# Antibody recognition of a bacterial cupin barrel

A surface that mixes aromatic rings, prolines and charged groups poses a problem of balance: a binder must fit its contours while paying for every polar group it removes from water. The target here, a bacterial cupin superfamily barrel domain protein, presented such a surface across several strands and loops. The binder was an antibody Fv. All structures and binding outcomes described here were predicted by computation rather than measured.

Target sequence: MNKHPDSGNLVPGVAHNMTDLVTTQPGAIVSRTLTQTPVGTLTLFAFAEGQALSEHSAPFDAFVQVLAGRAEITIGGEVVSAKAGDLVVMPADIPHAVNAATDMKMLLTMFRTQQPA

Starting heavy and light chains: VH: QVQLQQSGPRLVRPSQTLSLTCAISGDSSPDVFAFYSWIRQSPSRGLEWLGRTDLEVKWWNDYAVSVKSRITVNPDTSRNQFTLQLNSVTPEDTALYYCAREELDKIDLSSSGFVYWGQGTLVTVSS VL: QSALTQPASVSGSPGQSITISCTGTSSDVKNIYLVNWYQQHPDKAPKVLLYETSRRASGVSSRFSGSKSGNTASLTISGLQAEDQADYHCSSYIRGIGYVFGGGTKLTVL

A model of the two together, with the target as the first chain:
Amino acid sequence: MNKHPDSGNLVPGVAHNMTDLVTTQPGAIVSRTLTQTPVGTLTLFAFAEGQALSEHSAPFDAFVQVLAGRAEITIGGEVVSAKAGDLVVMPADIPHAVNAATDMKMLLTMFRTQQPA
Amino acid sequence: QVQLQQSGPRLVRPSQTLSLTCAISGDSSPDVFAFYSWIRQSPSRGLEWLGRTDLEVKWWNDYAVSVKSRITVNPDTSRNQFTLQLNSVTPEDTALYYCAREELDKIDLSSSGFVYWGQGTLVTVSS
Amino acid sequence: QSALTQPASVSGSPGQSITISCTGTSSDVKNIYLVNWYQQHPDKAPKVLLYETSRRASGVSSRFSGSKSGNTASLTISGLQAEDQADYHCSSYIRGIGYVFGGGTKLTVL
Repeated sequence: MNKHPDSGNLVPGVAHNMTDLVTTQPGAIVSRTLTQTPVGTLTLFAFAEGQALSEHSAPFDAFVQVLAGRAEITIGGEVVSAKAGDLVVMPADIPHAVNAATDMKMLLTMFRTQQPA
Repeated sequence: QVQLQQSGPRLVRPSQTLSLTCAISGDSSPDVFAFYSWIRQSPSRGLEWLGRTDLEVKWWNDYAVSVKSRITVNPDTSRNQFTLQLNSVTPEDTALYYCAREELDKIDLSSSGFVYWGQGTLVTVSS
Repeated sequence: QSALTQPASVSGSPGQSITISCTGTSSDVKNIYLVNWYQQHPDKAPKVLLYETSRRASGVSSRFSGSKSGNTASLTISGLQAEDQADYHCSSYIRGIGYVFGGGTKLTVL
């Protein structure tokens, strides 16, 4: 039903259209890890309308770039609406959630950052 | 699948440095980031988190505000272990010390809590 | 003084349900968001039961459930059994402080 192939790393030196790398599935969230290193990740997501990543916090800064559709992103209890072309910063150690207001695609980028002293 | 084994002295004199080691073994999932903590427990203060480190990103540390002037948590990736150094100890540092591991899912960022614990080391600080 | 307050003790009979509360009690924890729950039997290390407020750790019975309302998280144990007699600790990460544990709750099964 929800087939989610793991493709591994992208071919270097070739332009990739990110919205073509992941396909929305009804009633599901599909993810595809583009790269994964000890210091960070790049992961593509395709959400069917109404799907959500529930509230989490992590010791990393995370960056959501909406590629298609609309998302509602909750950060520390406050809702941010984001559409294609928008970037939202989710700070380390602040809980966040992502809800798809429509069918939606996004790139999630995480970096390990040094915690403030 | 992951095991944590502690070692170190059980008696430390006041004003000295308390040093403990936690060795990591077993298979860990490639799908998580792992963080390694020191946590202590005493009858008067209960469980207290002291700090954490990351064996893969050695400059990354996170210390409890209550001890950060005295604590260092050092990763040793080559030996797959990490250490606690707590300087200038007093009898109030007498406690059962645990090392622990928490995991963060690389895809959805869910945190597991402290899912693996060492066996505990009772450290007494006295003259 | 723990910034997370738990009752010192609770009790129940086999087959009953009990709830243990965990409440943020200082200005630094007025808005707890994600809470972990640990079970600790005598002379043993704590064992994670629930993480992120309501998610059960692997191998944990569905008799254990968690929820949050406002600044209070709750651990509920249904169908109480003798082996549930233990200490229970809540914990949350507070930016600027670190992980904080509640004072612990001793559960007695009568």

Residues are numbered sequentially along each chain, without an antibody numbering scheme. Each mutant was made from the best design so far and ranked against it.

## Contacts at target H56, Q36 and A92

The binder with light L34A was predicted to underperform the starting design. In CDR-L1, the leucine had rested against target H56 and S57. Alanine probably could not reach as far across this loop, but the mutant could not be placed reliably on the target, so its contacts remained unknown. Leucine stayed.

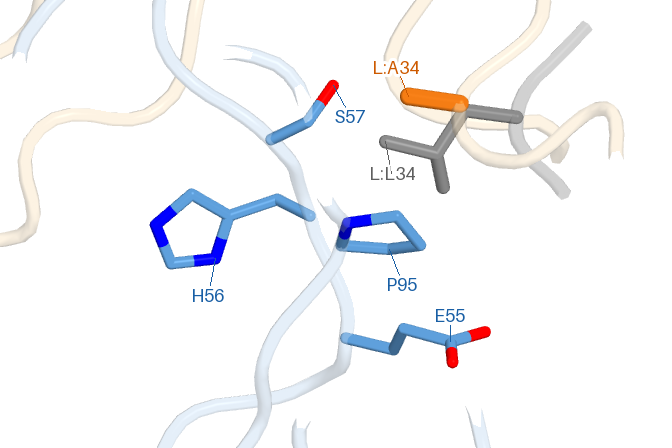
Light L34A is shown beside target E55, H56, S57 and P95, with the old side chain gray, the new one orange and target residues blue. The close-ups each come from a single predicted structure, whose polar contacts are dashed; only those that persist from model to model count as bonds in the text.

For heavy K106Q, computed affinity declined from that of the starting design. This CDR-H3 lysine had lain against Q36 on a target strand. Glutamine shortened the side chain and removed its charge, but without a dependable model of the complex, neither change could be singled out. Lysine was retained.

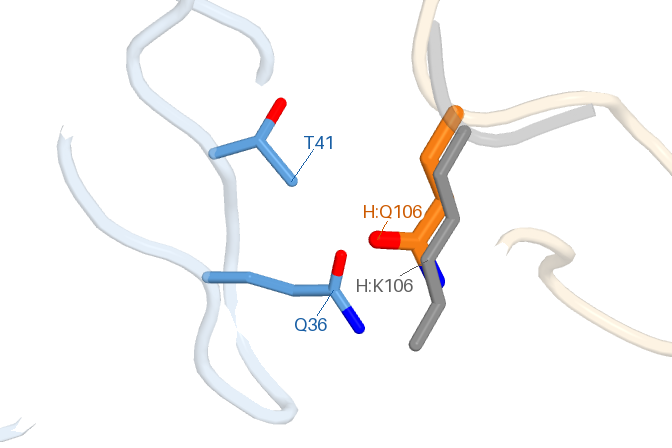
Heavy K106Q is shown with target Q36 and T41.

Once light R95K was made, the binder was expected to grip the target more tightly than the starting design did. The CDR-L3 arginine had formed a hydrogen bond to the backbone of target A92 and leaned on target I94. Lysine preserved both interactions and also met target D93, suggesting that its smaller charged tip suited this loop. Elsewhere, heavy V57 shifted from target R112 to P38 and V39, while heavy W59 picked up target R112. The replacement was carried forward.

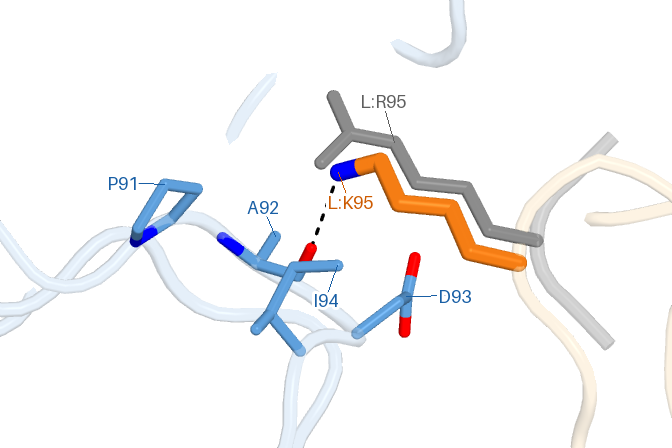
Light R95K is shown with target P91, A92, D93 and I94.

## CDR-H3 and CDR-L2 around the target H56 loop

The heavy L109G variant performed better in the prediction than the best design so far. The CDR-H3 leucine had contacted target H56 and M110, with a backbone hydrogen bond to the histidine. Glycine only grazed target S57, A58, P59 and M110. Other contacts rearranged: heavy D31, F33 and L104 gained target H4, R112 and P59, respectively, while heavy F33, F35 and V57 lost target T41, R112 and V39. The small, flexible glycine may have let the loop settle more comfortably, and it was kept.

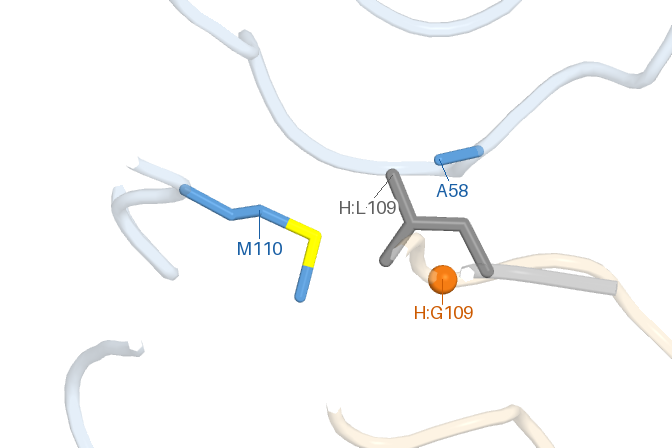
Heavy L109G is shown near target A58 and M110, with the old binder superimposed on the new pose.

With light R55K, modelled affinity was lower than that of the best design so far. The CDR-L2 arginine had formed a hydrogen bond to target S54, which lysine scarcely reached. The longer reach and multiple donors of arginine probably mattered here, and it stayed. The same conservative exchange had thus given opposite results at two light chain positions.

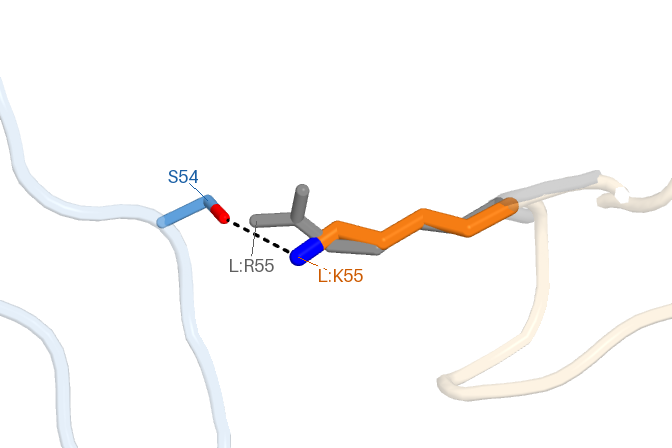
Light R55K is shown beside target S54.

The binder with heavy D108I was predicted to outbind the best design so far. The CDR-H3 aspartate had touched target H56 and formed a salt bridge with target K3. Isoleucine retained only the histidine contact, and heavy D31 and D105 also lost their links to the target's amino-terminal segment. With target F45, L53, L108 and M110 nearby, an uncharged side chain plausibly suited the largely nonpolar surroundings better than a carboxylate. Isoleucine was carried forward.

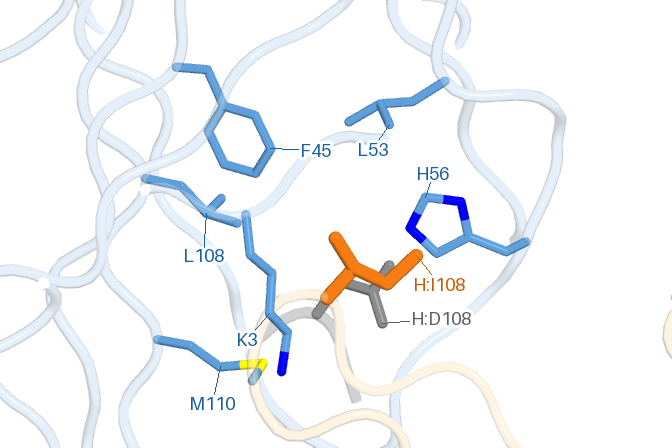
Heavy D108I is shown with target K3, F45, L53, H56, L108 and M110.

Heavy I108F brought a decline in computed affinity from the best design so far. Whereas isoleucine had contacted target H56, phenylalanine additionally reached target F45, L53 and L108. The wider contact did not explain the decline, although fitting a rigid ring there may have strained the loop. Isoleucine remained.

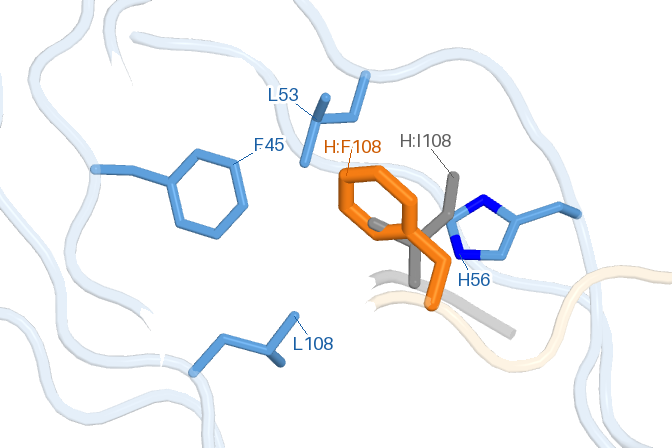
Heavy I108F is shown among target F45, L53, H56 and L108.

## CDR-L3 and CDR-H1 near target D93 and P59

With light Y93R in place, the binder was expected to hold the target more loosely than the best design so far. The CDR-L3 tyrosine had lain against target D93. Arginine kept that contact and added a salt bridge, but the bridge between heavy D54 and target R112 disappeared. The new ion pair may not have repaid that loss or the removal of the ring. Tyrosine was retained.

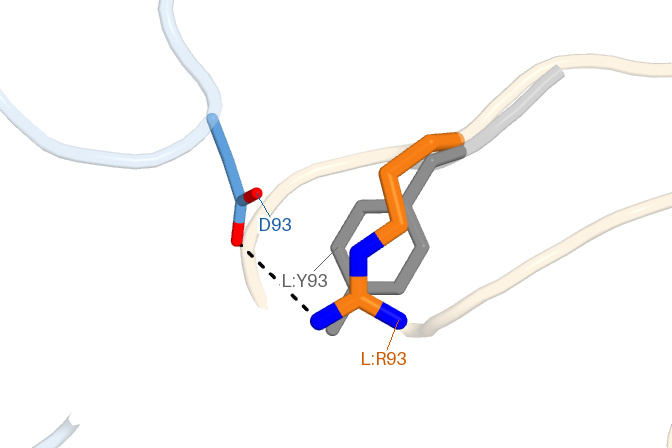
Light Y93R is shown beside target D93.

Against the target, the heavy F35L variant was predicted to perform better than the best design so far. The CDR-H1 phenylalanine had pressed on target P59 and F60, whereas leucine merely brushed target P59 and R112. Meanwhile, heavy R52 gained a salt bridge to target D93, and heavy E56 and V57 met target P38 and V39, respectively. Heavy I107 lost target T43, and light I32 lost target G76. Less bulk may have allowed CDR-H2 to seat more favorably. Leucine was carried forward.

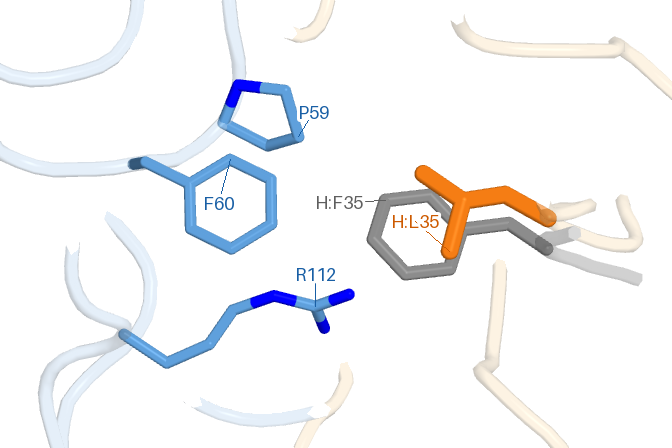
Heavy F35L is shown with target P59, F60 and R112.

The modelled affinity of heavy Y36D was lower than that of the best design so far. Neither residue at this CDR-H1 position touched the target consistently, so the effect was probably indirect, perhaps through lost support within the antibody. Heavy W59 and W60 both released target R112, and heavy E56 left target P38 for a salt bridge with that arginine. New contacts from heavy F33 and L35 apparently did not compensate. Tyrosine stayed.

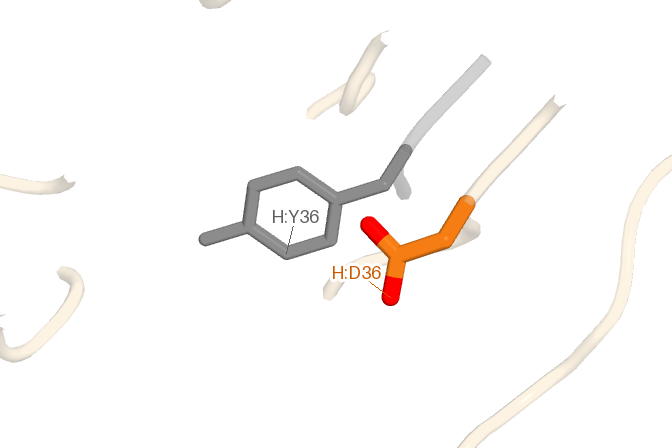
Heavy Y36D is shown with no target residue close enough to be drawn.

## Along CDR-H3

The binder with heavy I108T matched the best design so far in predicted binding. Threonine preserved the contact with target H56 and added a backbone hydrogen bond to it. Taken with the aspartate and phenylalanine results, this suggested a preference for an uncharged, beta-branched residue of modest size, which did not have to be wholly nonpolar. Isoleucine was left in place.

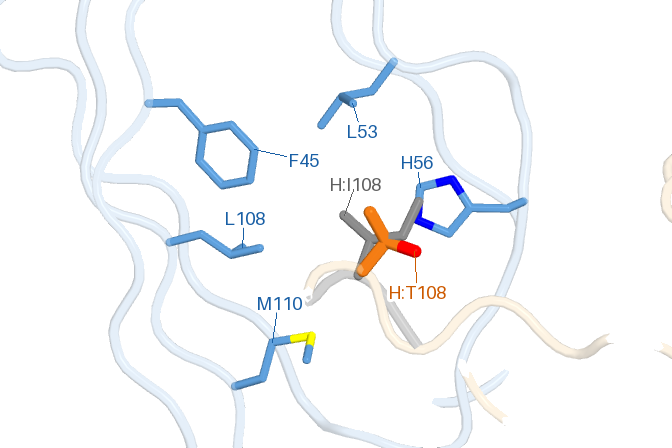
Heavy I108T is shown with target F45, L53, H56, L108 and M110.

For heavy L104E, computed affinity fell below that of the best design so far. Both side chains rested on target P59, but a proline ring offers no compensation for dehydrating a carboxylate, which may explain the result. Heavy D62 also approached the like charge of target D93, while heavy I108 gained contact with target F45. Leucine was retained.

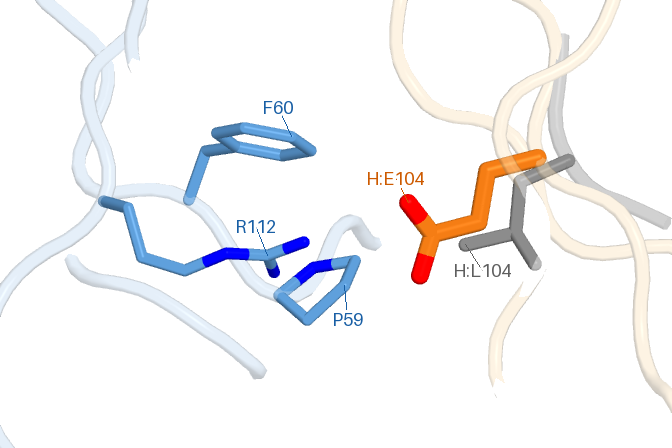
Heavy L104E is shown with target P59, F60 and R112.

Once heavy I107Y was made, the binder was expected to grip far more loosely than the best design so far. Isoleucine had sat against F45 on a target strand, whereas tyrosine contacted target K3 instead. The larger side chain probably did not fit the same space, forfeiting a nonpolar contact with the barrel. Isoleucine stayed.

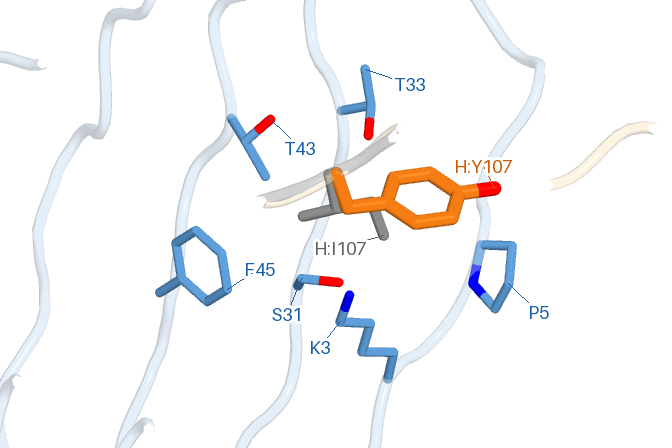
Heavy I107Y is shown with target K3, P5, S31, T33, T43 and F45.

The heavy S110P variant performed far worse in the prediction than the best design so far. Both residues touched target H56, but heavy K106 lost its backbone hydrogen bond to target Q36, while heavy I108 gained contact with target L53. Proline restricts the backbone and lacks an amide hydrogen, so it may have distorted the loop well beyond its own position. Serine was kept.

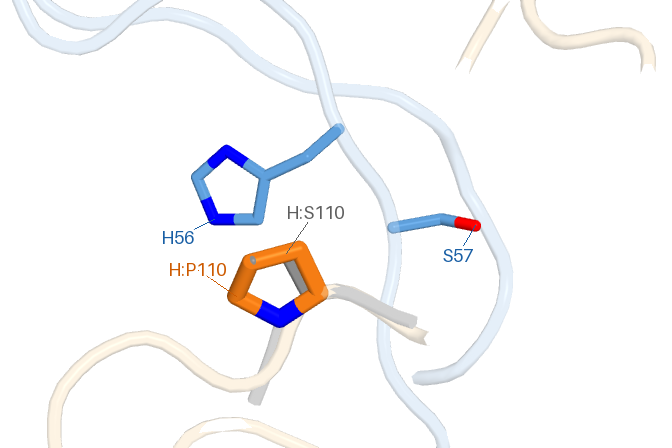
Heavy S110P is shown beside target H56 and S57.

## The whole interface

The best design overall combined light R95K with heavy L109G, D108I and F35L. It ranked far above the starting design in predicted binding, and its interface was modelled with confidence.

Final heavy and light chains: VH: QVQLQQSGPRLVRPSQTLSLTCAISGDSSPDVFALYSWIRQSPSRGLEWLGRTDLEVKWWNDYAVSVKSRITVNPDTSRNQFTLQLNSVTPEDTALYYCAREELDKIIGSSSGFVYWGQGTLVTVSS VL: QSALTQPASVSGSPGQSITISCTGTSSDVKNIYLVNWYQQHPDKAPKVLLYETSRRASGVSSRFSGSKSGNTASLTISGLQAEDQADYHCSSYIKGIGYVFGGGTKLTVL

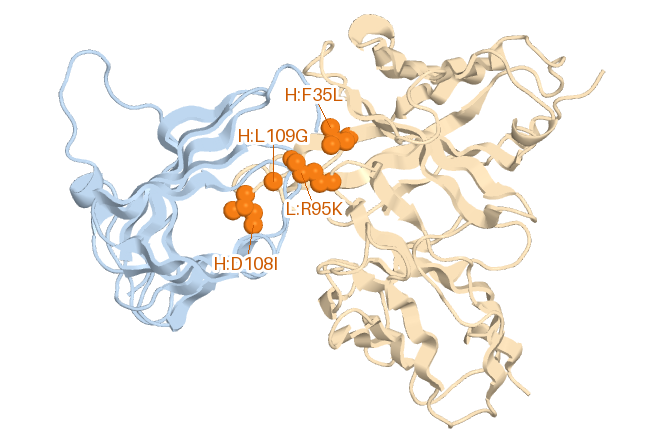
The final complex is shown with the target pale blue, the binder pale orange and the side chains that differ from the start as orange spheres.

The predictions favored a CDR-H3 with aliphatic side chains at heavy 104 and 107, against target P59 and F45, and lysine at heavy 106 beside target Q36. Near target H56, they favored isoleucine or threonine at heavy 108, followed by glycine and serine. In CDR-H1, leucine was preferred at heavy 35 and tyrosine at heavy 36. CDR-H2, though never varied, supplied tryptophan packing and salt bridges from heavy R52 and D54 to target D93 and R112. The preferred light chain offered L34 to target H56, R55 to target S54, and Y93 and K95 to the loop around target D93.

The predictions argued against acidic residues at heavy 36, 104 and 108, phenylalanine at heavy 35 and 108, shorter side chains at light 34 and 55, and arginine at light 93 and 95. They weighed most strongly against tyrosine at heavy 107 and proline at heavy 110. Overall, they appeared to favor side chains that let the loops fit the barrel together, since an extra local contact or salt bridge did not reliably improve predicted binding.